A loop leucine, two places along from a glutamate, sits amid the patch of dihydroorotate dehydrogenase that this 79-residue helical minibinder faces. Every structure and change in binding described here comes from computation, not laboratory measurement.

Target: MLIYKILRSDEWAALQAAGETLGAPVDLADGYIHFSTAETVAATAAKYFTDETGLWLLAVDVDACGAALKWEPARDTLFPHLYRSLSLAEVVWAKPLPLGDDGHIFPEL

Starting binder: SPLARLPRLLASYFGTKMPVEEAKKLAEEVAREVESLGEDASVEEVTEFVVRRVLKEAPDIDPEELRLYARRAIKIYRQ

The predicted pose of the binder on its target:
Amino acid sequence: MLIYKILRSDEWAALQAAGETLGAPVDLADGYIHFSTAETVAATAAKYFTDETGLWLLAVDVDACGAALKWEPARDTLFPHLYRSLSLAEVVWAKPLPLGDDGHIFPEL
Amino acid sequence: SPLARLPRLLASYFGTKMPVEEAKKLAEEVAREVESLGEDASVEEVTEFVVRRVLKEAPDIDPEELRLYARRAIKIYRQ
């Protein structure tokens, strides 16, 4: 099972160069890295990344996250939260997330 | 290793604020300076040292965001 993180181009470049991240500013404020599911990631892009270009979609395997991954309720569903840093080695794939006319264009999830 | 982890964590944040090669250099410098403070310095003391040290070279970084990141990175490094 894959979970997803949307990064800005500078955040993705920094992760690749450093090999590890504690996440975006909201993740730092909350104390864990926010992920999305295949069912929620498009809504996340529409709400928090409206009209942004230069985005990257990262896929992470739930099994690789181990015990640090918690499924916690928000907005009538469970969201995956990672209570540790994310290693580049845990990223299964990273793909550009281009902006189209009706929002971002997602690969098959 | 724990020693290599602090510069990696710092560099990942600094790389969102400045070119990645500059970010790596600063992260390595700050991590060495943190080590020289010794294990008796509290997480809070080390965090404030990092905030002041980084803002001296990169004054445009938001101090509260930097403080949150540094505190968490130092807690991980100390574990």
């Amino acid at each position: 099972m894959l979970i997803y993180k949307i990064l800005r181009s500078d955040e993705w470049a920094a992760l690749q160069a450093a090999g590890e991240t504690l996440g975006a500013p909201v993740d730092l404020a909350d104390g864990y890295i926010h992920f999305s599911t295949a069912e929620t990631v498009a809504a996340t892009a529409a709400k928090y990344f409206t009209d942004e270009t230069g985005l990257w979609l990262l896929a992470v395997d739930v099994d690789a996250c181990g015990a640090a991954l918690k499924w916690e309720p928000a907005r009538d569903t469970l969201f995956p939260h990672l209570y540790r840093s994310l290693s580049l080695a845990e990223v299964v794939w990273a793909k550009p997330l281009p902006l189209g006319d009706d929002g971002h264009i997602f690969p098959e999830l | 290793s724990p020693l290599a982890r602090l510069p990696r964590l710092l560099a990942s944040y600094f790389g969102t604020k400045m070119p990645v090669e500059e970010a790596k250099k600063l992260a390595e410098e700050v991590a060495r300076e943190v080590e020289s403070l010794g294990e008796d310095a509290s997480v809070e003391e080390v965090t404030e040292f990092v905030v002041r040290r980084v803002l001296k070279e990169a004054p445009d970084i938001d101090p509260e965001e930097l403080r949150l990141y540094a505190r968490r990175a130092i807690k991980i490094y100390r574990q």

That leucine, the target's Leu22, touches binder residues Leu9 on helix 1 and Tyr69, Arg72 and Ile76 on helix 4. The glutamate, Glu20, pairs with the binder's Arg5 and Arg8. Every swap is made in the best binder so far, called the parent sequence.

## Mutant 1

Leu9Asn + Gly15Phe + Arg72Asn alters helices 1 and 4. Leu9 rests against the target's Glu20 and Leu22, Gly15 grazes Asp10 and Ala14, and Arg72 touches Leu22 and hydrogen-bonds to Gly31's backbone.

Predicted binding goes down sharply, and no reliable complex emerges. Two short, polar asparagines may leave Leu22 poorly covered, though the bulky phenylalanine could also be responsible.

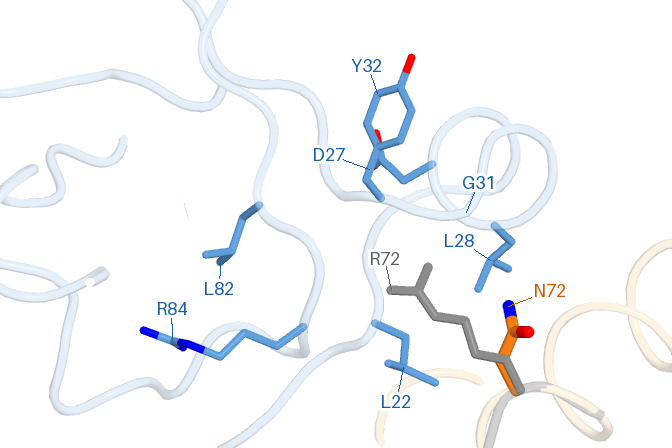
Arg72Asn is overlaid on the parent's pose, with the old side chain gray, the new one orange, and target residues including Leu22 and Gly31 blue. The close-ups each come from a single predicted structure, whose polar contacts are dashed; only those that persist from model to model count as bonds in the text.

## Mutant 2

Leu9Met changes only the leucine lying against the target's Glu20 and Leu22.

With this swap, the complex is expected to form far less readily. Methionine keeps Leu22 but trades Glu20 for Ser85. Elsewhere, binder Ile76 gains target Arg84, while binder Glu65 loses Pro25. Methionine is also hydrophobic, so leucine's branched shape probably matters.

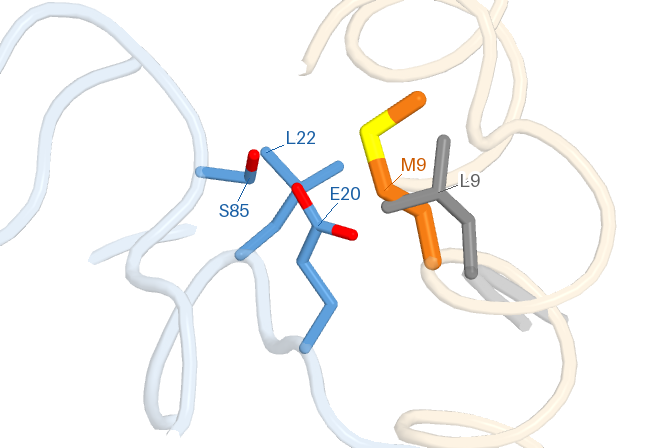
Leu9Met is shown with target residues Glu20, Leu22 and Ser85.

## Mutant 3

Consider Val20Gln + Glu65Trp + Arg72Lys. Val20, on helix 2, touches the target's Ala17; on helix 4, Glu65 touches Pro25 and Arg72 meets Leu22 and Gly31.

Relative to the parent sequence, predicted affinity is lowered. Gln20 keeps Ala17, Trp65 adds target Ala29, and binder Leu68 gains Leu28. Lys72 also shifts to Leu28, giving up Leu22 and the Gly31 hydrogen bond, a plausible but unisolated cause.

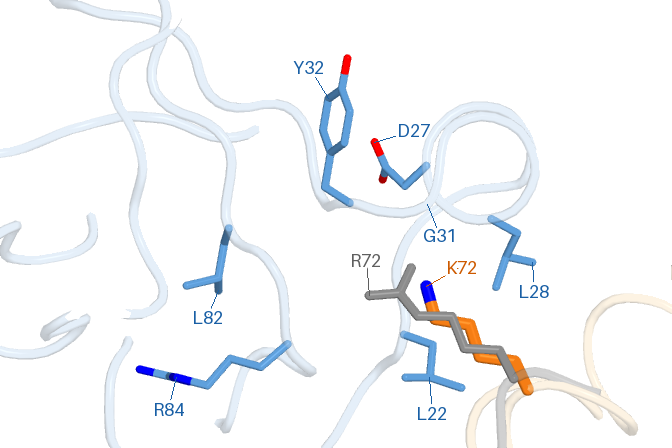
Arg72Lys is shown with target residues including Leu22, Leu28 and Gly31.

## Mutant 4

Arg8Ile + Ala11Asp + Lys24Arg spans helices 1 and 2. Arg8 forms a salt bridge with the target's Glu20 and touches Ala18, Ala11 skims Ala18, and Lys24 rests on Ala17.

Computed binding falls steeply, leaving the binder's placement uncertain. Removing a positive charge and adding a negative one near Glu20 may be to blame.

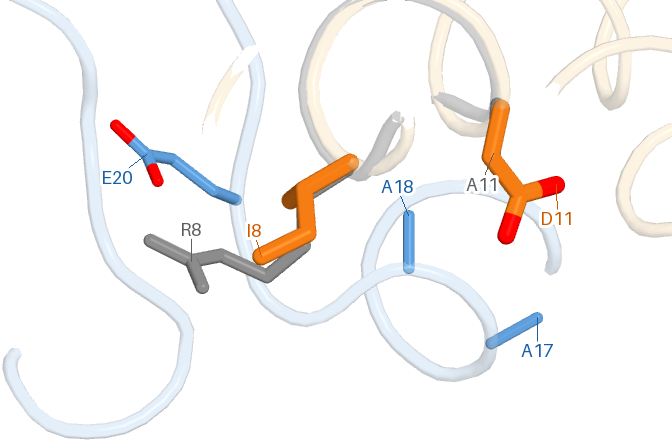
Arg8Ile and Ala11Asp are shown with target residues Ala17, Ala18 and Glu20.

## Mutant 5

Leu9Val + Val20Thr + Ala73Val changes Leu9, against the target's Glu20 and Leu22; Val20, against Ala17; and helix 4's Ala73, which just reaches Leu22.

If the binder takes these swaps, its complex is predicted to form much less readily. No dependable arrangement is found, so reasons are tentative: valine may be too short at position 9 or too wide at 73.

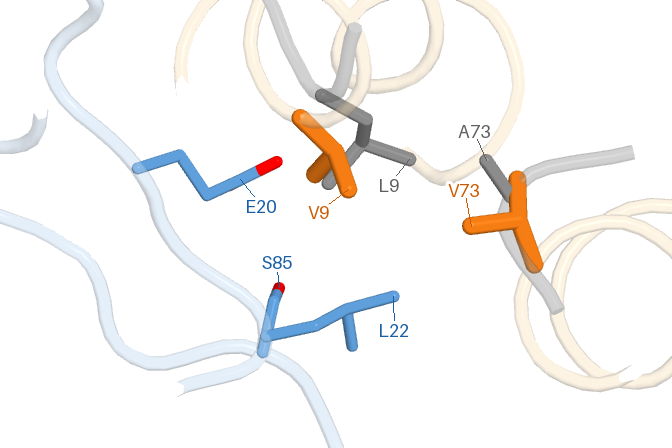
Leu9Val and Ala73Val are shown with target residues Glu20, Leu22 and Ser85.

## Mutant 6

Consider Leu3Val + Pro7Val + Leu68Ala. Leu3 and Pro7, on helix 1, make no lasting contact with the target, and Leu68, on helix 4, only brushes its Ala29.

Modelled affinity is raised, and this becomes the parent sequence. Neither valine engages the target, and Ala68 merely grazes Leu28, so contacts do not explain the gain. Replacing proline might steady helix 1, but the three effects cannot be separated.

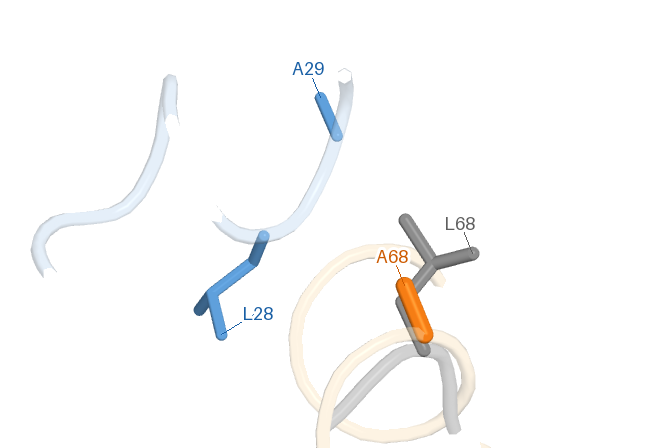
Leu68Ala is shown with target residues Leu28 and Ala29.

## Mutant 7

Arg8Asn replaces a helix 1 arginine that pairs with the target's Glu20.

Predicted binding goes down a long way. Asn8 touches target Ala18, but the salt bridge is gone. As with isoleucine earlier, a shorter, neutral side chain seems a poor substitute beside this carboxylate.

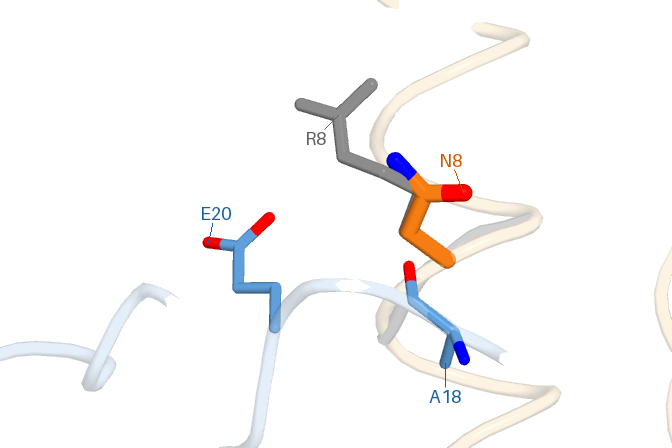
Arg8Asn is shown with target residues Ala18 and Glu20.

## Mutant 8

Leu9Arg + Ala68Arg + Tyr69Phe alters three neighbours of the target's leucines. Leu9 touches Glu20 and Leu22, Ala68 skims Leu28, and Tyr69 lies across Leu22 and Leu28.

With these swaps, the complex is expected to form far less readily. The binder cannot be placed with confidence, perhaps because two large, charged arginines are costly to bury against hydrophobic side chains.

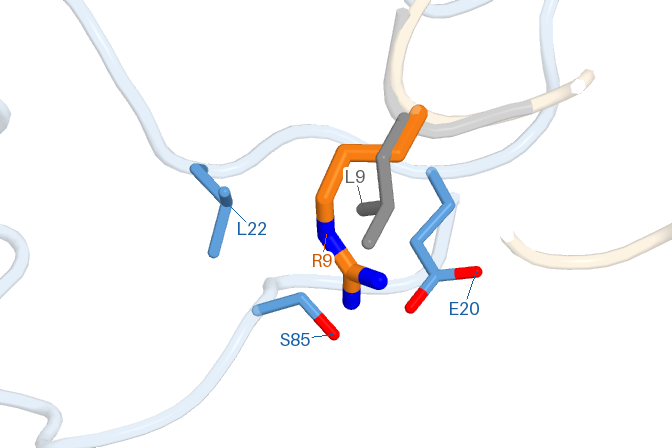
Leu9Arg is overlaid on the parent's pose beside target residues Glu20, Leu22 and Ser85.

## Mutant 9

Consider Val20Phe, which enlarges a helix 2 residue resting on the target's Ala17.

Predicted affinity is neither clearly raised nor lowered, so the parent sequence keeps valine. The ring reaches both Ala17 and Ala18, suggesting that there is room here but little to gain from covering small alanines.

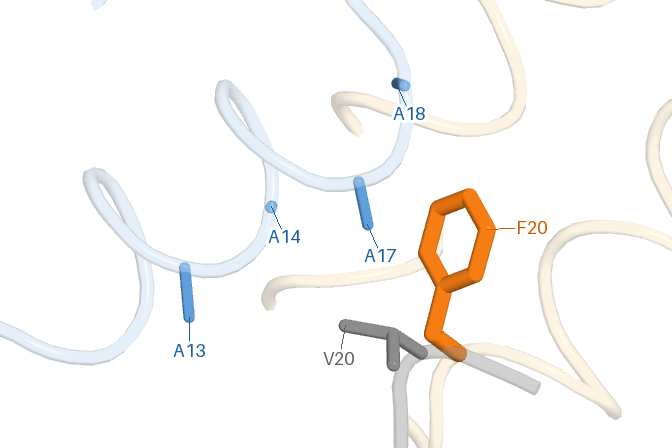
Val20Phe is shown with target residues Ala13, Ala14, Ala17 and Ala18.

## Mutant 10

Leu9Val + Glu65Met + Arg72Lys revisits Leu9, against the target's Glu20 and Leu22; Glu65, against Pro25; and Arg72, against Leu22 and Gly31.

Computed binding drops sharply. Val9 keeps its partners, Met65 and Ala68 settle against target Leu28, and Tyr69 hydrogen-bonds to Leu22's backbone. Lys72, however, again abandons Leu22 and Gly31 for Leu28. That shift or valine's smaller size may outweigh the added contacts.

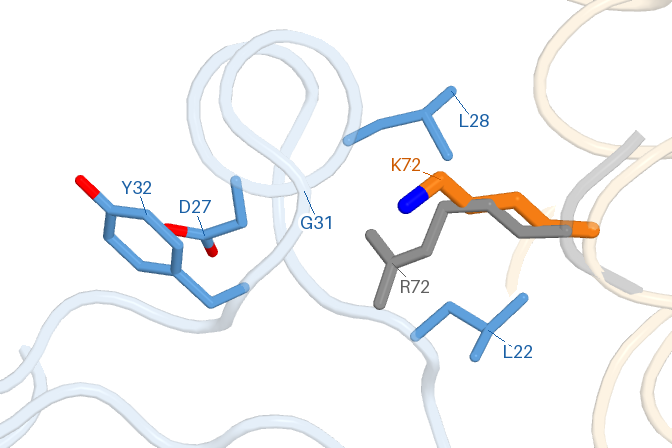
Arg72Lys is shown with target residues including Leu22, Leu28 and Gly31.

## Mutant 11

Gly15Ile adds a side chain where helix 1 lightly touches the target's Asp10 and Ala14.

If the binder takes this swap, its complex is predicted to form much less readily. As in the mutant carrying phenylalanine here, no trustworthy placement emerges. The helix probably passes too close to the target to accept bulk.

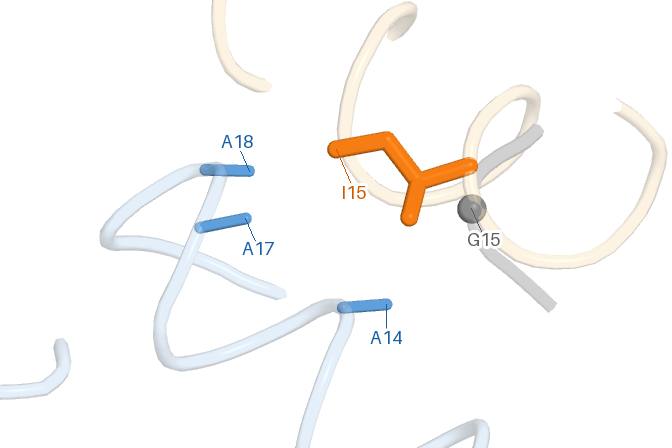
Gly15Ile is shown with target residues Ala14, Ala17 and Ala18.

## Mutant 12

Consider Glu65Lys, a charge reversal where helix 4 meets the target's Pro25.

Modelled affinity is greatly lowered. Lys65 finds no stable partner, and the binder's distant Arg5 loses its packing against Glu20. The binder may shift as a whole, though the contacts do not reveal why glutamate is preferred.

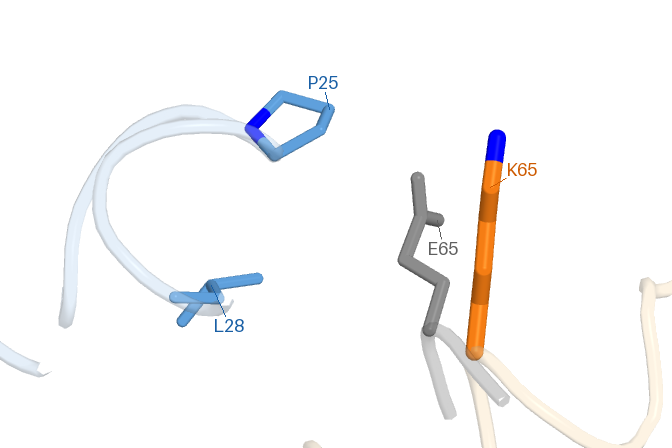
Glu65Lys is shown with target residues Pro25 and Leu28.

## Mutant 13

Arg5Gln replaces a helix 1 arginine that lies against the target's Glu20, forms a salt bridge with it and hydrogen-bonds to Ser85.

Predicted binding goes up, and the swap joins the parent sequence. Gln5 loses Ser85 but touches and hydrogen-bonds to Glu20. Binder Leu9 gains target Thr21, and Tyr69 bonds to Leu22's backbone. With Arg8 already supplying a charge, a smaller neutral donor may let the loop sit more snugly.

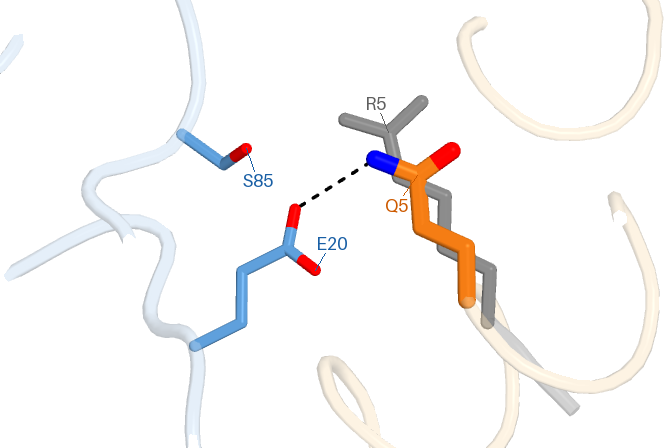
Arg5Gln is shown with target residues Glu20 and Ser85.

## Mutant 14

Tyr69Leu removes the helix 4 tyrosine that covers the target's Leu22 and Leu28 and hydrogen-bonds to Leu22's backbone.

With this swap, the complex is expected to form more readily, so it is carried forward. Leu69 holds both leucines without the hydrogen bond; binder Ala68 now presses on Leu28, while Ile76 leaves Leu22. A compact aliphatic side chain may simply fit this hydrophobic surface better.

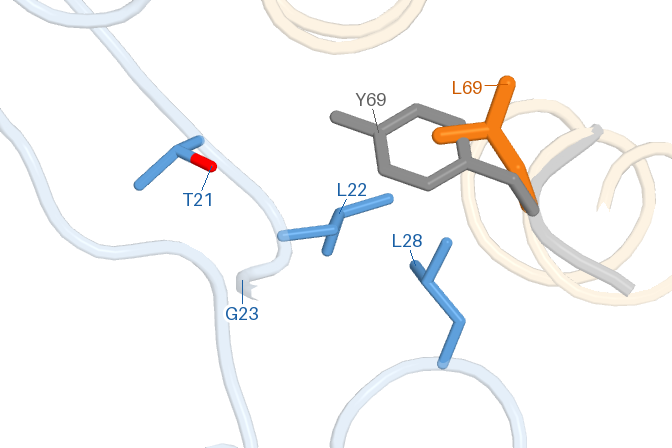
Tyr69Leu is shown with target residues Thr21, Leu22, Gly23 and Leu28.

## Mutant 15

Consider Leu9Ser, at a leucine that now spans the target's Glu20, Thr21 and Leu22.

Relative to the parent sequence, predicted affinity is greatly lowered. Ser9 still touches Leu22 and hydrogen-bonds to Glu20 but loses Thr21, while binder Arg72 gains a bond to Leu22's backbone. These polar contacts apparently cannot repay the loss of leucine's nonpolar bulk.

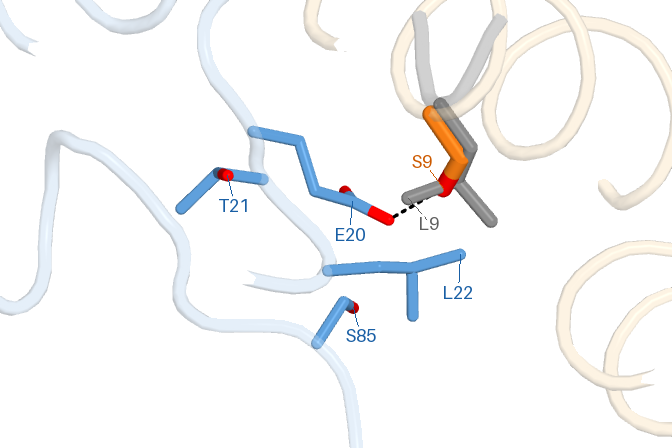
Leu9Ser is shown with target residues Glu20, Thr21, Leu22 and Ser85.

## Mutant 16

Ser12Ala trims a helix 1 serine that touches the target's Thr21 and hydrogen-bonds to Glu20's backbone.

Computed binding stays about level, and serine is retained. Ala12 keeps Thr21 without the hydrogen bond, which may be worth little more than the bonds to water it replaces.

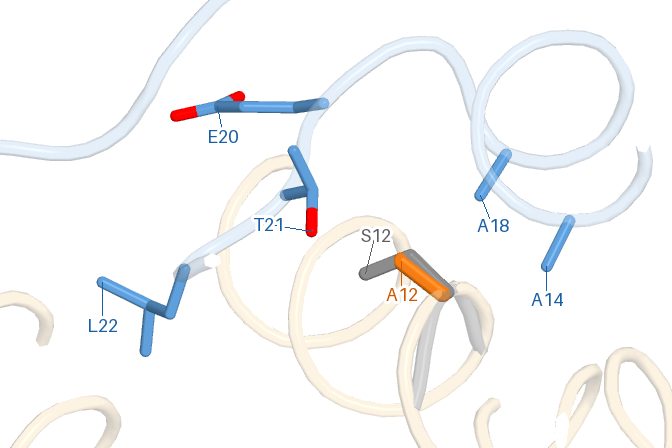
Ser12Ala is shown with target residues including Glu20, Thr21 and Leu22.

## What the predictions favor

The best design is mutant 14, carrying Leu3Val + Arg5Gln + Pro7Val + Leu68Ala + Tyr69Leu. Its interface is confidently modelled, and its predicted binding is far better than the starting binder's.

Final binder: SPVAQLVRLLASYFGTKMPVEEAKKLAEEVAREVESLGEDASVEEVTEFVVRRVLKEAPDIDPEELRALARRAIKIYRQ

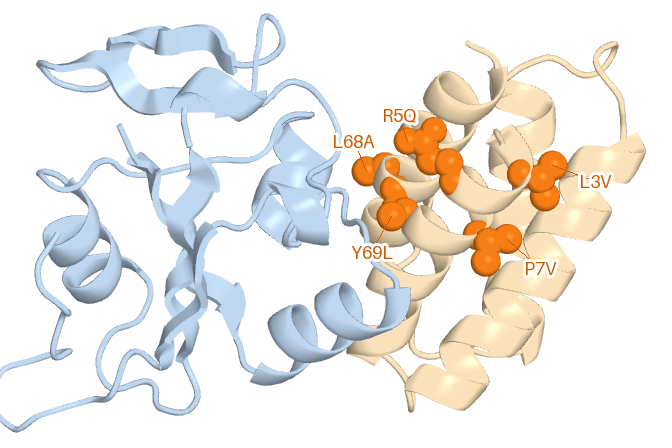
The final complex shows the target in pale blue, the binder in pale orange, and side chains that differ from the start as orange spheres.

The predictions favor compact hydrophobic cover for the target's Leu22 and Leu28, supplied by leucines at binder positions 9 and 69. At the target's Glu20, they favor a salt bridge from Arg8 and a neutral hydrogen bond from Gln5. They also favor keeping the binder's Gly15 small, its Glu65 beside Pro25 and, on evidence from combined swaps only, its Arg72 against Leu22 and Gly31.

Binder position 12 tolerates alanine and position 20 phenylalanine, without predicted gain. The changes to avoid are polar or differently shaped residues at 9, loss of charge at 8, bulk at 15 and lysine at 65. In these models, extra contacts do not make up for a poorer fit around the target's loop.